# Fitting a minibinder to a NUDIX domain-containing protein

The target was a NUDIX domain-containing protein, represented by this sequence: MQSLRQAVSVIVHDEKIGGIATIHYAAASWSEGPAWTIPGGKVEEGERLDEAAARELFEETGLVVVAEDLRLVHTIQVREGWDGLGPFLLSVFATTSWTGTLTNTEPDKHLAVVWSDAAALPRPMFPTSHQALASYLNGGRGFSTHGWDADVDPRALVGA

The starting design was a minibinder of 67 residues: SPDDEAVEEIARRLAAGGLSVDELRDIIDQLQAIFQRAAESGKHTSEKSRFYLRALLEAVRQLRRAQ

Folding the sequences together gives this model.
């Protein structure tokens, strides 16, 4: 019997400045170098998806959202991710409301935590974050897959 | 620690209720400052983050009701 693994991420969109909250993830043993992402992480046992999204956002950026205010905007069926992890289902939430100031809470892991220009997203970016942001910003269908195309390297970063 | 004690006292004040808009805004500012110091010092942990987040969410919820 296989259990379904789930992850979440959050698009925090400051419409006044045209900004997306992003994280510059430092290189780790499983990546070739640093890359940009949006806040997110694994869903824990006993945790709702929206609770996980709000928790990960706070832990990584200091921004506070009420979980029930998050909107599900995209889902990605990941067969194999950029870090070799998979399969899992990634649920992407969005909000234009929060409290707090964007903060780099994990400076040993994250090179930067900043508002990025929604019209010129930073590079290189993790492919799942890029898929979700593209769909959210451009009115996509709200669903995508990753790691299903045998001709595409699932570890390739967008804009590398 | 003094910051953990401050968060516990804030949690008790929130649980008692009856806080004004100004008091709730002050509490939110205090909690965010405590979290900022913990993050900058490297003393921040997942369990501390969750402890702080519960208090912050309660304060935000009460502020919404008071406005």
């Amino acid at each position: 019997m296989q259990s379904l693994r789930q992850a979440v991420s959050v698009i925090v969109h400051d419409e006044k400045i045209g900004g997306i909250a992003t994280i510059h993830y430092a290189a780790a043993s499983w990546s070739e170098g640093p890359a940009w992402t949006i806040p997110g992480g694994k869903v824990e046992e006993g945790e709702r998806l929206d609770e996980a999204a709000a928790r990960e956002l706070f832990e990584e950026t200091g921004l506070v959202v009420v979980a029930e205010d998050l909107r599900l905007v995209h889902t990605i069926q990941v067969r194999e991710g950029w870090d070799g992890l998979g399969p899992f289902l990634l649920s992407v939430f969005a909000t234009t409301s929060w409290t707090g100031t964007l903060t780099n809470t994990e400076p040993d892991k994250h090179l930067a935590v900043v508002w990025s220009d929604a019209a010129a997203l930073p590079r290189p970016m993790f492919p799942t974050s890029h898929q979700a942001l593209a769909s959210y910003l451009n009115g996509g269908r709200g669903f995508s897959t990753h790691g299903w195309d045998a001709d595409v390297d699932p570890r390739a970063l967008v804009g590398a | 620690s003094p910051d953990d004690e401050a968060v516990e006292e804030i949690a008790r004040r929130l649980a008692a209720g009856g806080l004004s808009v100004d008091e709730l805004r002050d509490i939110i500012d205090q909690l965010q400052a405590i979290f900022q110091r913990a993050a900058e010092s490297g003393k921040h942990t997942s369990e501390k983050s969750r402890f702080y987040l519960r208090a912050l969410l309660e304060a935000v919820r009460q502020l919404r009701r008071a406005q």

The site combined a target helix bearing R55, F58 and E59, a hydrophobic loop stretch at V64 and V66, and another loop carrying T103 and T105. The binder's second helix reached F58 and the threonines. Its third lay across F58 and the valines, with arginines pairing with target E44, E59, E68 and D69.

All structures and effects described here were computed rather than measured. Each mutant was made from the working design, the best one up to that point, and compared with it.

## 1. Q32V

Q32, in the binder's second helix, only grazed target T99 and G100. After Q32V, the predicted affinity for the target was lower. The mutant could not be placed reliably on the target, so no contacts explained the loss. Valine branches close to the backbone and generally suits a helix less well than glutamine, which may have contributed. Q32 stayed.

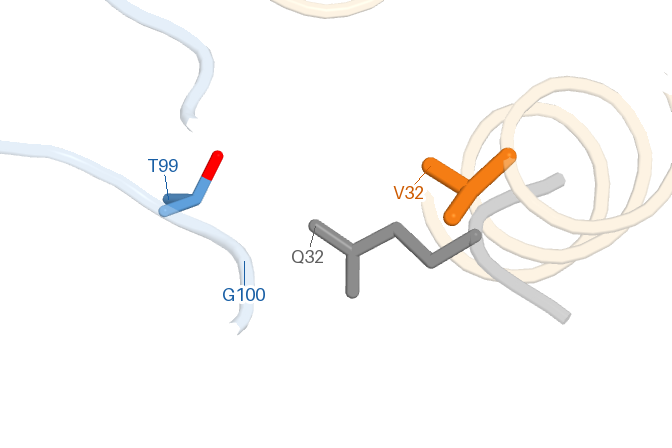
Binder edit Q32V, with the old side chain in gray, the new one in orange, and target T99 and G100 in blue. The close-ups each come from a single predicted structure, whose polar contacts are dashed; the discussion ignores those that don't recur across predictions.

## 2. S49Y

S49, in the binder's third helix, made slight contact with target F58 and E59. Introducing S49Y decreased the predicted affinity, and the edit was dropped. No dependable binding arrangement emerged. Possibly a tyrosine ring needed more room than this spot beside the target helix offered.

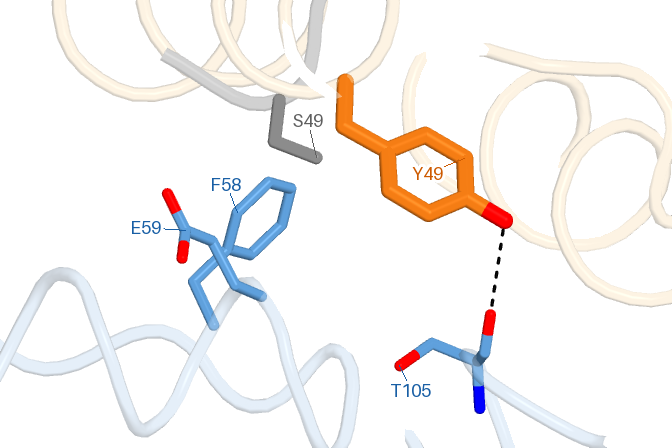
Binder edit S49Y beside target F58, E59 and T105.

## 3. H44Y

H44, in a binder loop, lightly brushed target E59 and T105. As for changing it to tyrosine, that hurt the modelled binding and left the binder's placement uncertain. The longer, rigid side chain may have fitted poorly, though there were no trustworthy contacts to show it. The working design kept H44.

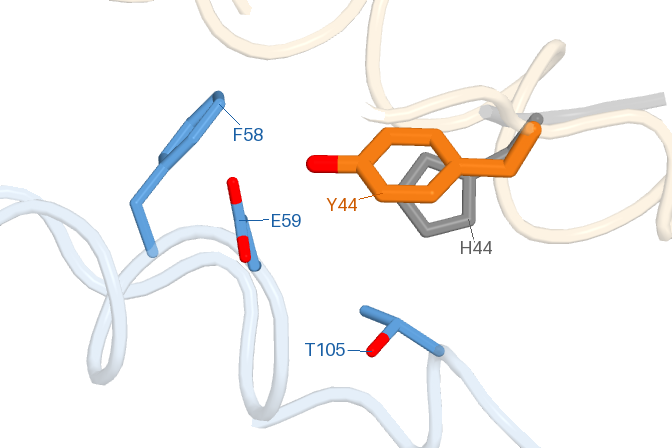
Binder edit H44Y near target F58, E59 and T105.

## 4. S49N

S49N put a somewhat larger polar side chain where the binder's serine skimmed target F58 and E59. With this edit, the complex was expected to form less readily, and its geometry was unresolved. Since both asparagine and tyrosine fared worse, the position seemed to favor a very small residue. Serine remained.

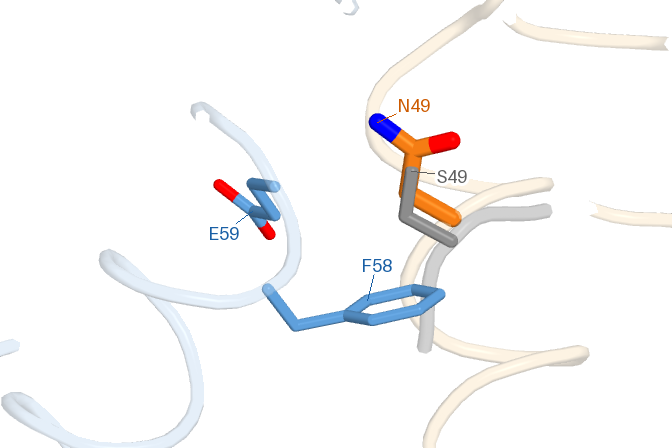
Binder edit S49N with target F58 and E59.

## 5. Q36W

Q36, in the binder's second helix, formed a hydrogen bond to target T103. After Q36W, the computed affinity was lower, and the mutant had no convincing position on the target. Loss of the hydrogen bond, the bulk of tryptophan, or both could have been responsible. The edit was set aside.

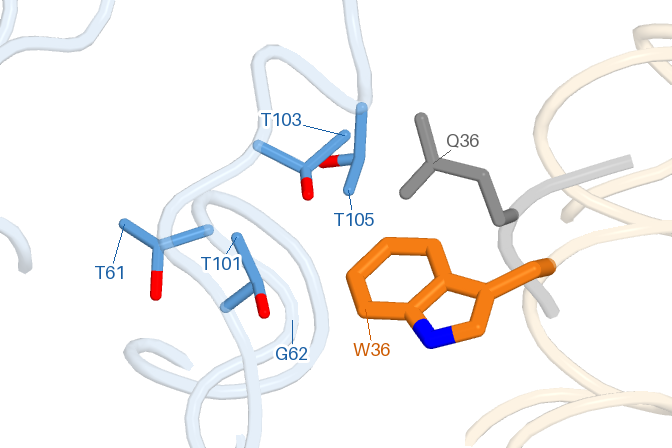
Binder edit Q36W among target T61, G62, T101, T103 and T105.

## 6. S49W

S49W replaced the binder serine at the fringe of target F58 and E59 with the largest side chain available. Introducing it decreased the predicted affinity. Again the complex could not be modelled with confidence, a result consistent with crowding at this position. The starting sequence remained the working design.

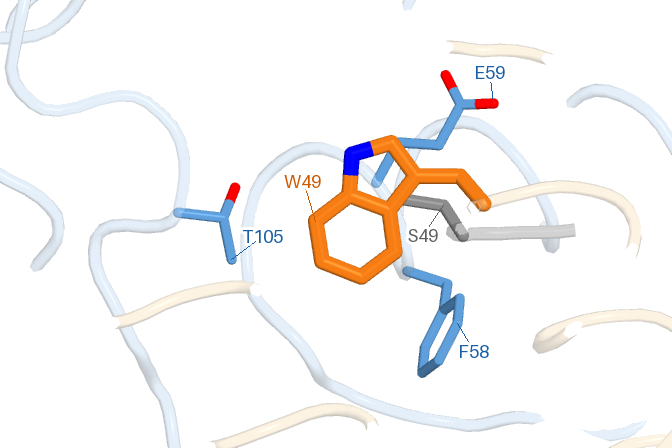
Binder edit S49W next to target F58, E59 and T105.

## 7. Y52I

Y52, in the binder's third helix, rested against target F58. The edit in question, Y52I, helped the modelled binding and entered the working design.

I52 scarcely reached F58. Elsewhere, binder H44 gained a hydrogen bond to the backbone of target T105, while binder L57 lost its packing against target V64. The smaller side chain may have let the binder settle differently, since the reduced local contact did not itself explain the gain.

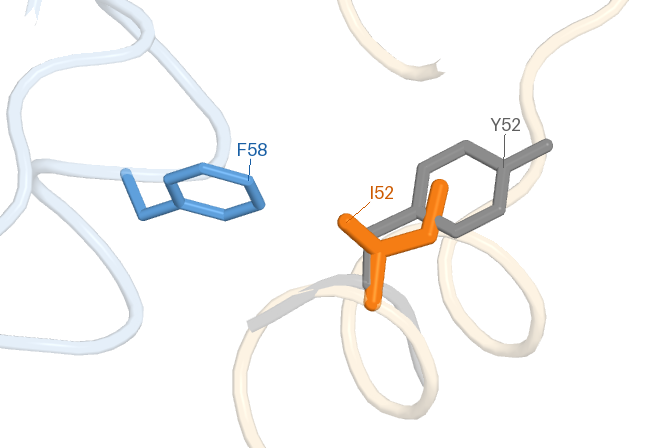
Binder edit Y52I beside target F58.

## 8. L53F

L53, in the binder's third helix, lay against target R55 and F58. Once the binder underwent L53F, the complex was expected to form more readily, and the edit was kept.

F53 held both contacts and added target A54. The salt bridge from binder R61 to target E68, seen in the starting design, also reappeared. The broad ring probably covered the nonpolar surface of the target helix more fully than leucine had.

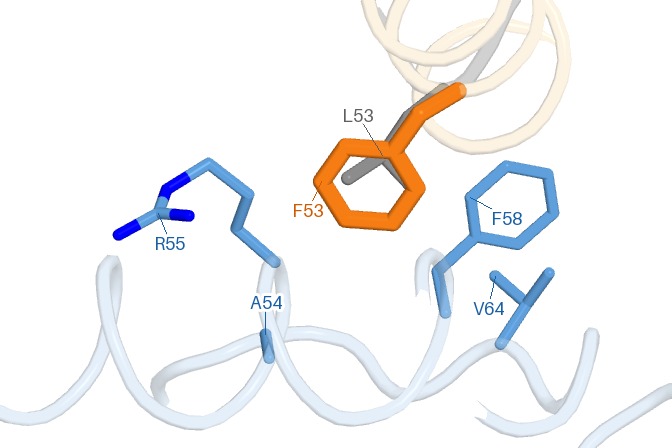
Binder edit L53F with target A54, R55, F58 and V64.

## 9. R64T

R64, late in the binder's third helix, leaned on target V66 and formed a salt bridge with target D69. After R64T, the predicted affinity was lower.

T64 made no lasting contact with the target, although binder V60 now met target T99. Arginine offers both a long hydrocarbon stem for packing and a positive tip, and the short, neutral threonine apparently replaced neither. R64 was retained.

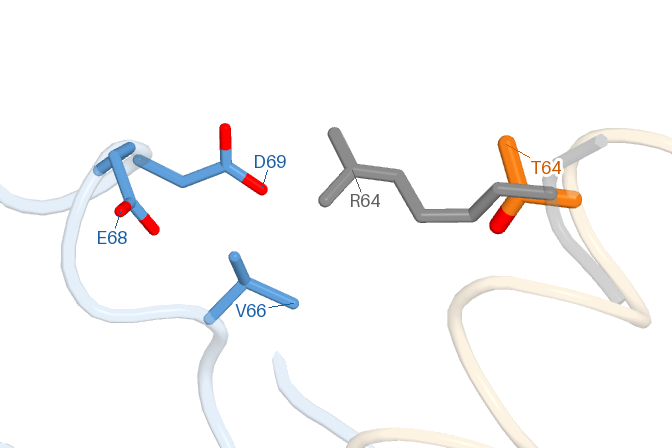
Binder edit R64T near target V66, E68 and D69.

## 10. L57I

In the working design, L57 of the third helix sat against target V66. Introducing L57I increased the computed affinity, and the edit was carried forward.

I57 had the same partner, so the contacts alone did not explain the improvement. The two residues are equal in size but branch differently, and isoleucine may have matched the valine's surface better.

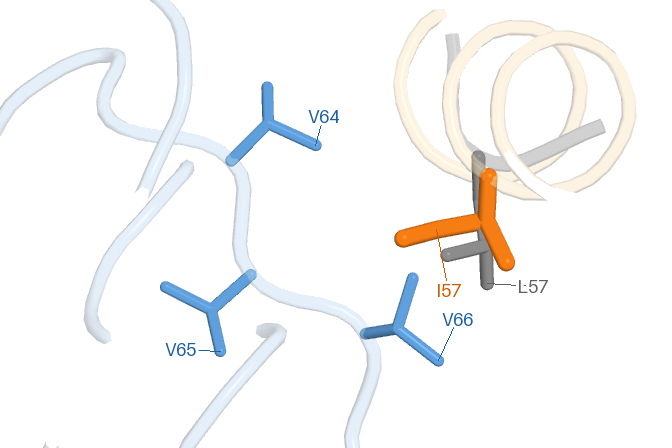
Binder edit L57I alongside target V64, V65 and V66.

## 11. H44L

By this stage, H44 in the binder's loop was hydrogen-bonded to the backbone of target T105. For its part, H44L helped the predicted binding and was adopted.

Leucine's side chain could not make that bond and only brushed T105, and binder R50 stopped packing against target R55. These losses did not account for a gain. With tyrosine having fared worse in an earlier background, one possible reading was that the loop preferred a compact aliphatic residue to a ring.

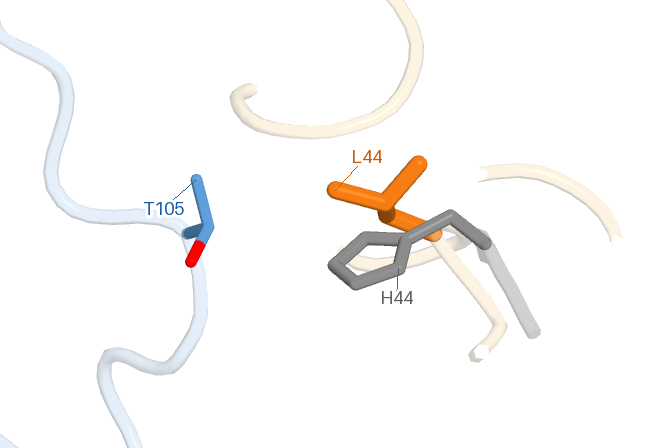
Binder edit H44L next to target T105.

## 12. F53L

Binder F53 covered target A54, R55 and F58, and F53L restored the original leucine. With this reversal, the complex was expected to form less readily.

L53 kept R55 and F58 but lost A54, and renewed packing of binder R50 against target R55 did not compensate. Phenylalanine had now been favored in two backgrounds, supporting the inference that its wider coverage mattered. It stayed in the working design.

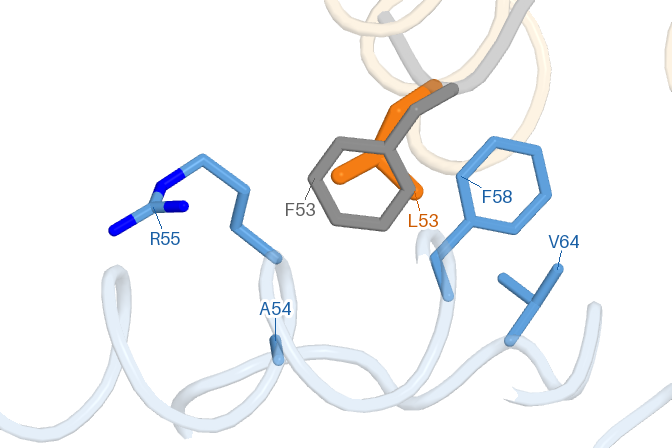
Binder edit F53L with target A54, R55, F58 and V64.

## 13. A39V

A39, in the binder's second helix, only just reached target T103 and T105. After A39V, the predicted affinity was higher, and valine joined the working design.

V39 packed against T105. Its extra methyl groups probably filled a small gap beside the threonine, which, though polar, has a methyl group of its own to offer a nonpolar neighbor.

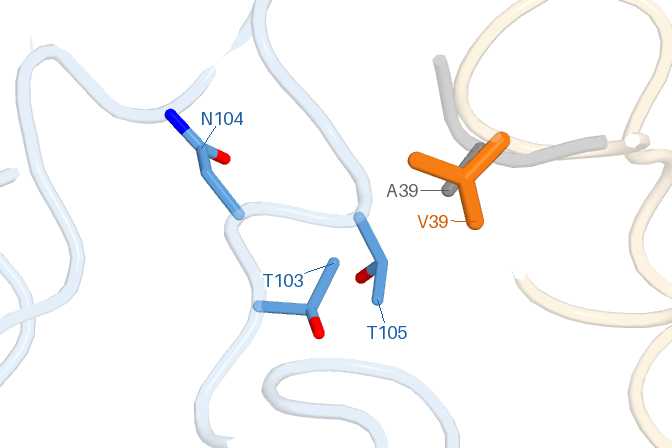
Binder edit A39V beside target T103, N104 and T105.

## 14. F35M

F35, in the binder's second helix, spanned target F58, G62 and T105. Introducing F35M decreased the modelled affinity, so the edit was discarded.

Of those partners M35 retained only F58, while binder R64 regained packing against target V66. A flexible methionine may have been a poorer match for the aromatic F58 than a flat, rigid ring.

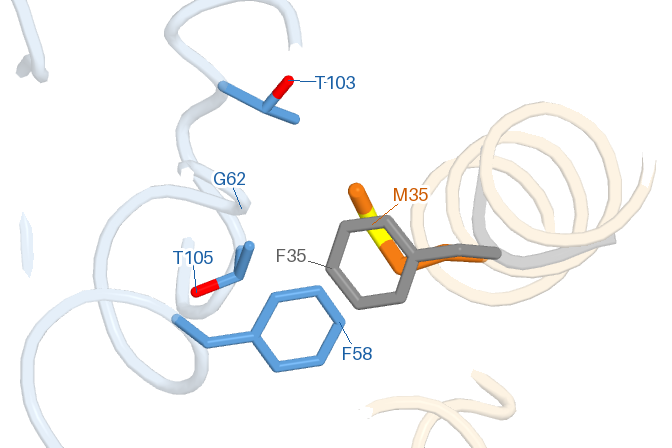
Binder edit F35M among target F58, G62, T103 and T105.

## 15. S49Y

Binder S49 still made only glancing contact with target F58 and E59 when S49Y was applied to the updated working design. In this setting, the edit hurt the predicted binding severely, and no reliable arrangement of the complex emerged. The intervening edits had apparently opened no room for a ring, and serine was kept.

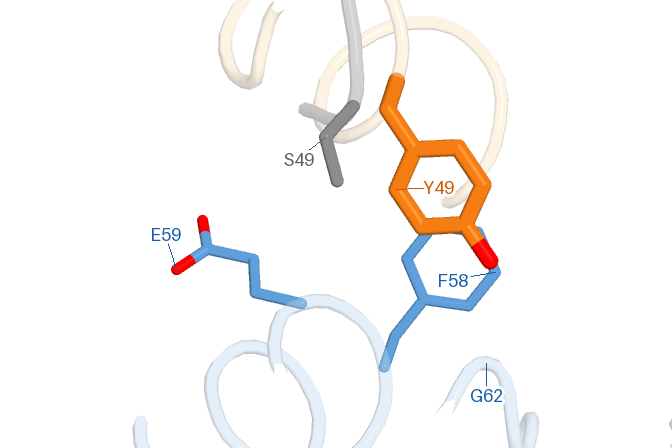
Binder edit S49Y, with the mutant laid onto the working design's pose, beside target F58, E59 and G62.

## 16. F35H

F35H put a smaller, more polar ring where the binder's phenylalanine met target F58, G62 and T105. With this edit, the complex was expected to form more readily, and the mutant became the working design.

H35 packed against F58 alone, and binder Q36 lost its hydrogen bond to target T103. Methionine had kept the same partner with the opposite outcome, so the contacts did not explain the gain. Histidine may have preserved a useful flat ring while better suiting the polar surroundings.

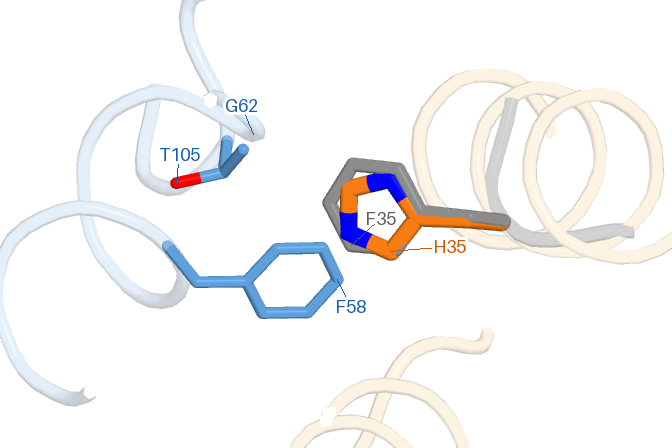
Binder edit F35H near target F58, G62 and T105.

## 17. Q36Y

Binder Q36 now only grazed target T103. After Q36Y, the predicted affinity was about the same, and the working design kept glutamine.

Y36 lay against T103, but the added contact brought no clear benefit. Tyrosine may have been tolerated where tryptophan was not because it was smaller, or because there was no longer a hydrogen bond to lose.

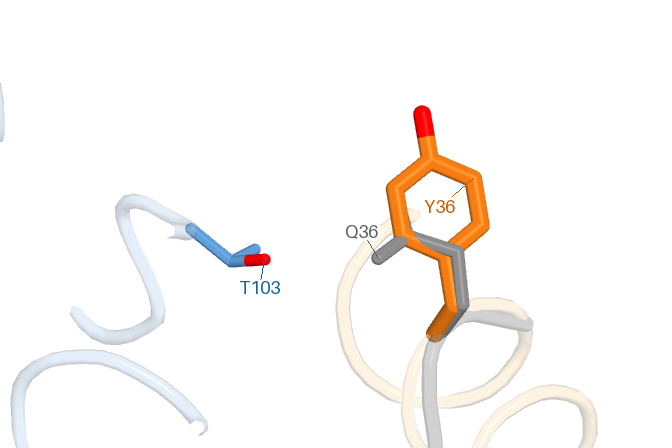
Binder edit Q36Y beside target T103.

## What the target wanted from a binder

The best design overall was mutant 16, which carried F35H, A39V, H44L, Y52I, L53F and L57I. It was predicted to bind far better than the starting design, and its interface was modelled with confidence.

Its sequence was: SPDDEAVEEIARRLAAGGLSVDELRDIIDQLQAIHQRAVESGKLTSEKSRFIFRALIEAVRQLRRAQ

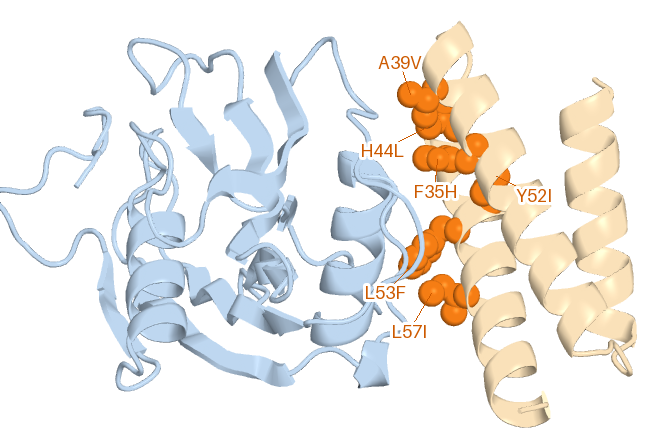
The final complex, with the target in pale blue, the binder in pale orange, and side chains that differ from the start as orange spheres.

The predictions favored a largely nonpolar core around target F58. Binder H35, F53 and L56 all met this residue, with L56 also reaching target V64. Phenylalanine outdid leucine at 53, where it extended to target A54. At 35, histidine did better than phenylalanine and methionine did worse. Branched aliphatic side chains suited the neighboring loops, with binder V39 on target T105 and binder I57 and V60 on target V66. Leucine at binder position 44 and isoleucine at 52 were preferred to the original rings despite making little contact.

The target's acidic residues were met by long, positive side chains: binder R50 paired with E44 and E59, despite lying near the like charge of target R55, while binder R61 paired with E68 and R64 with D69. Of these binder arginines only R64 was tested, and threonine there weakened the predicted binding.

The predictions disfavored every enlargement tried at binder S49, as well as valine at 32, tryptophan at 36 and tyrosine at 44. They favored keeping position 49 small and adding bulk selectively, as at 39 and 53, where a modestly larger side chain extended an existing contact.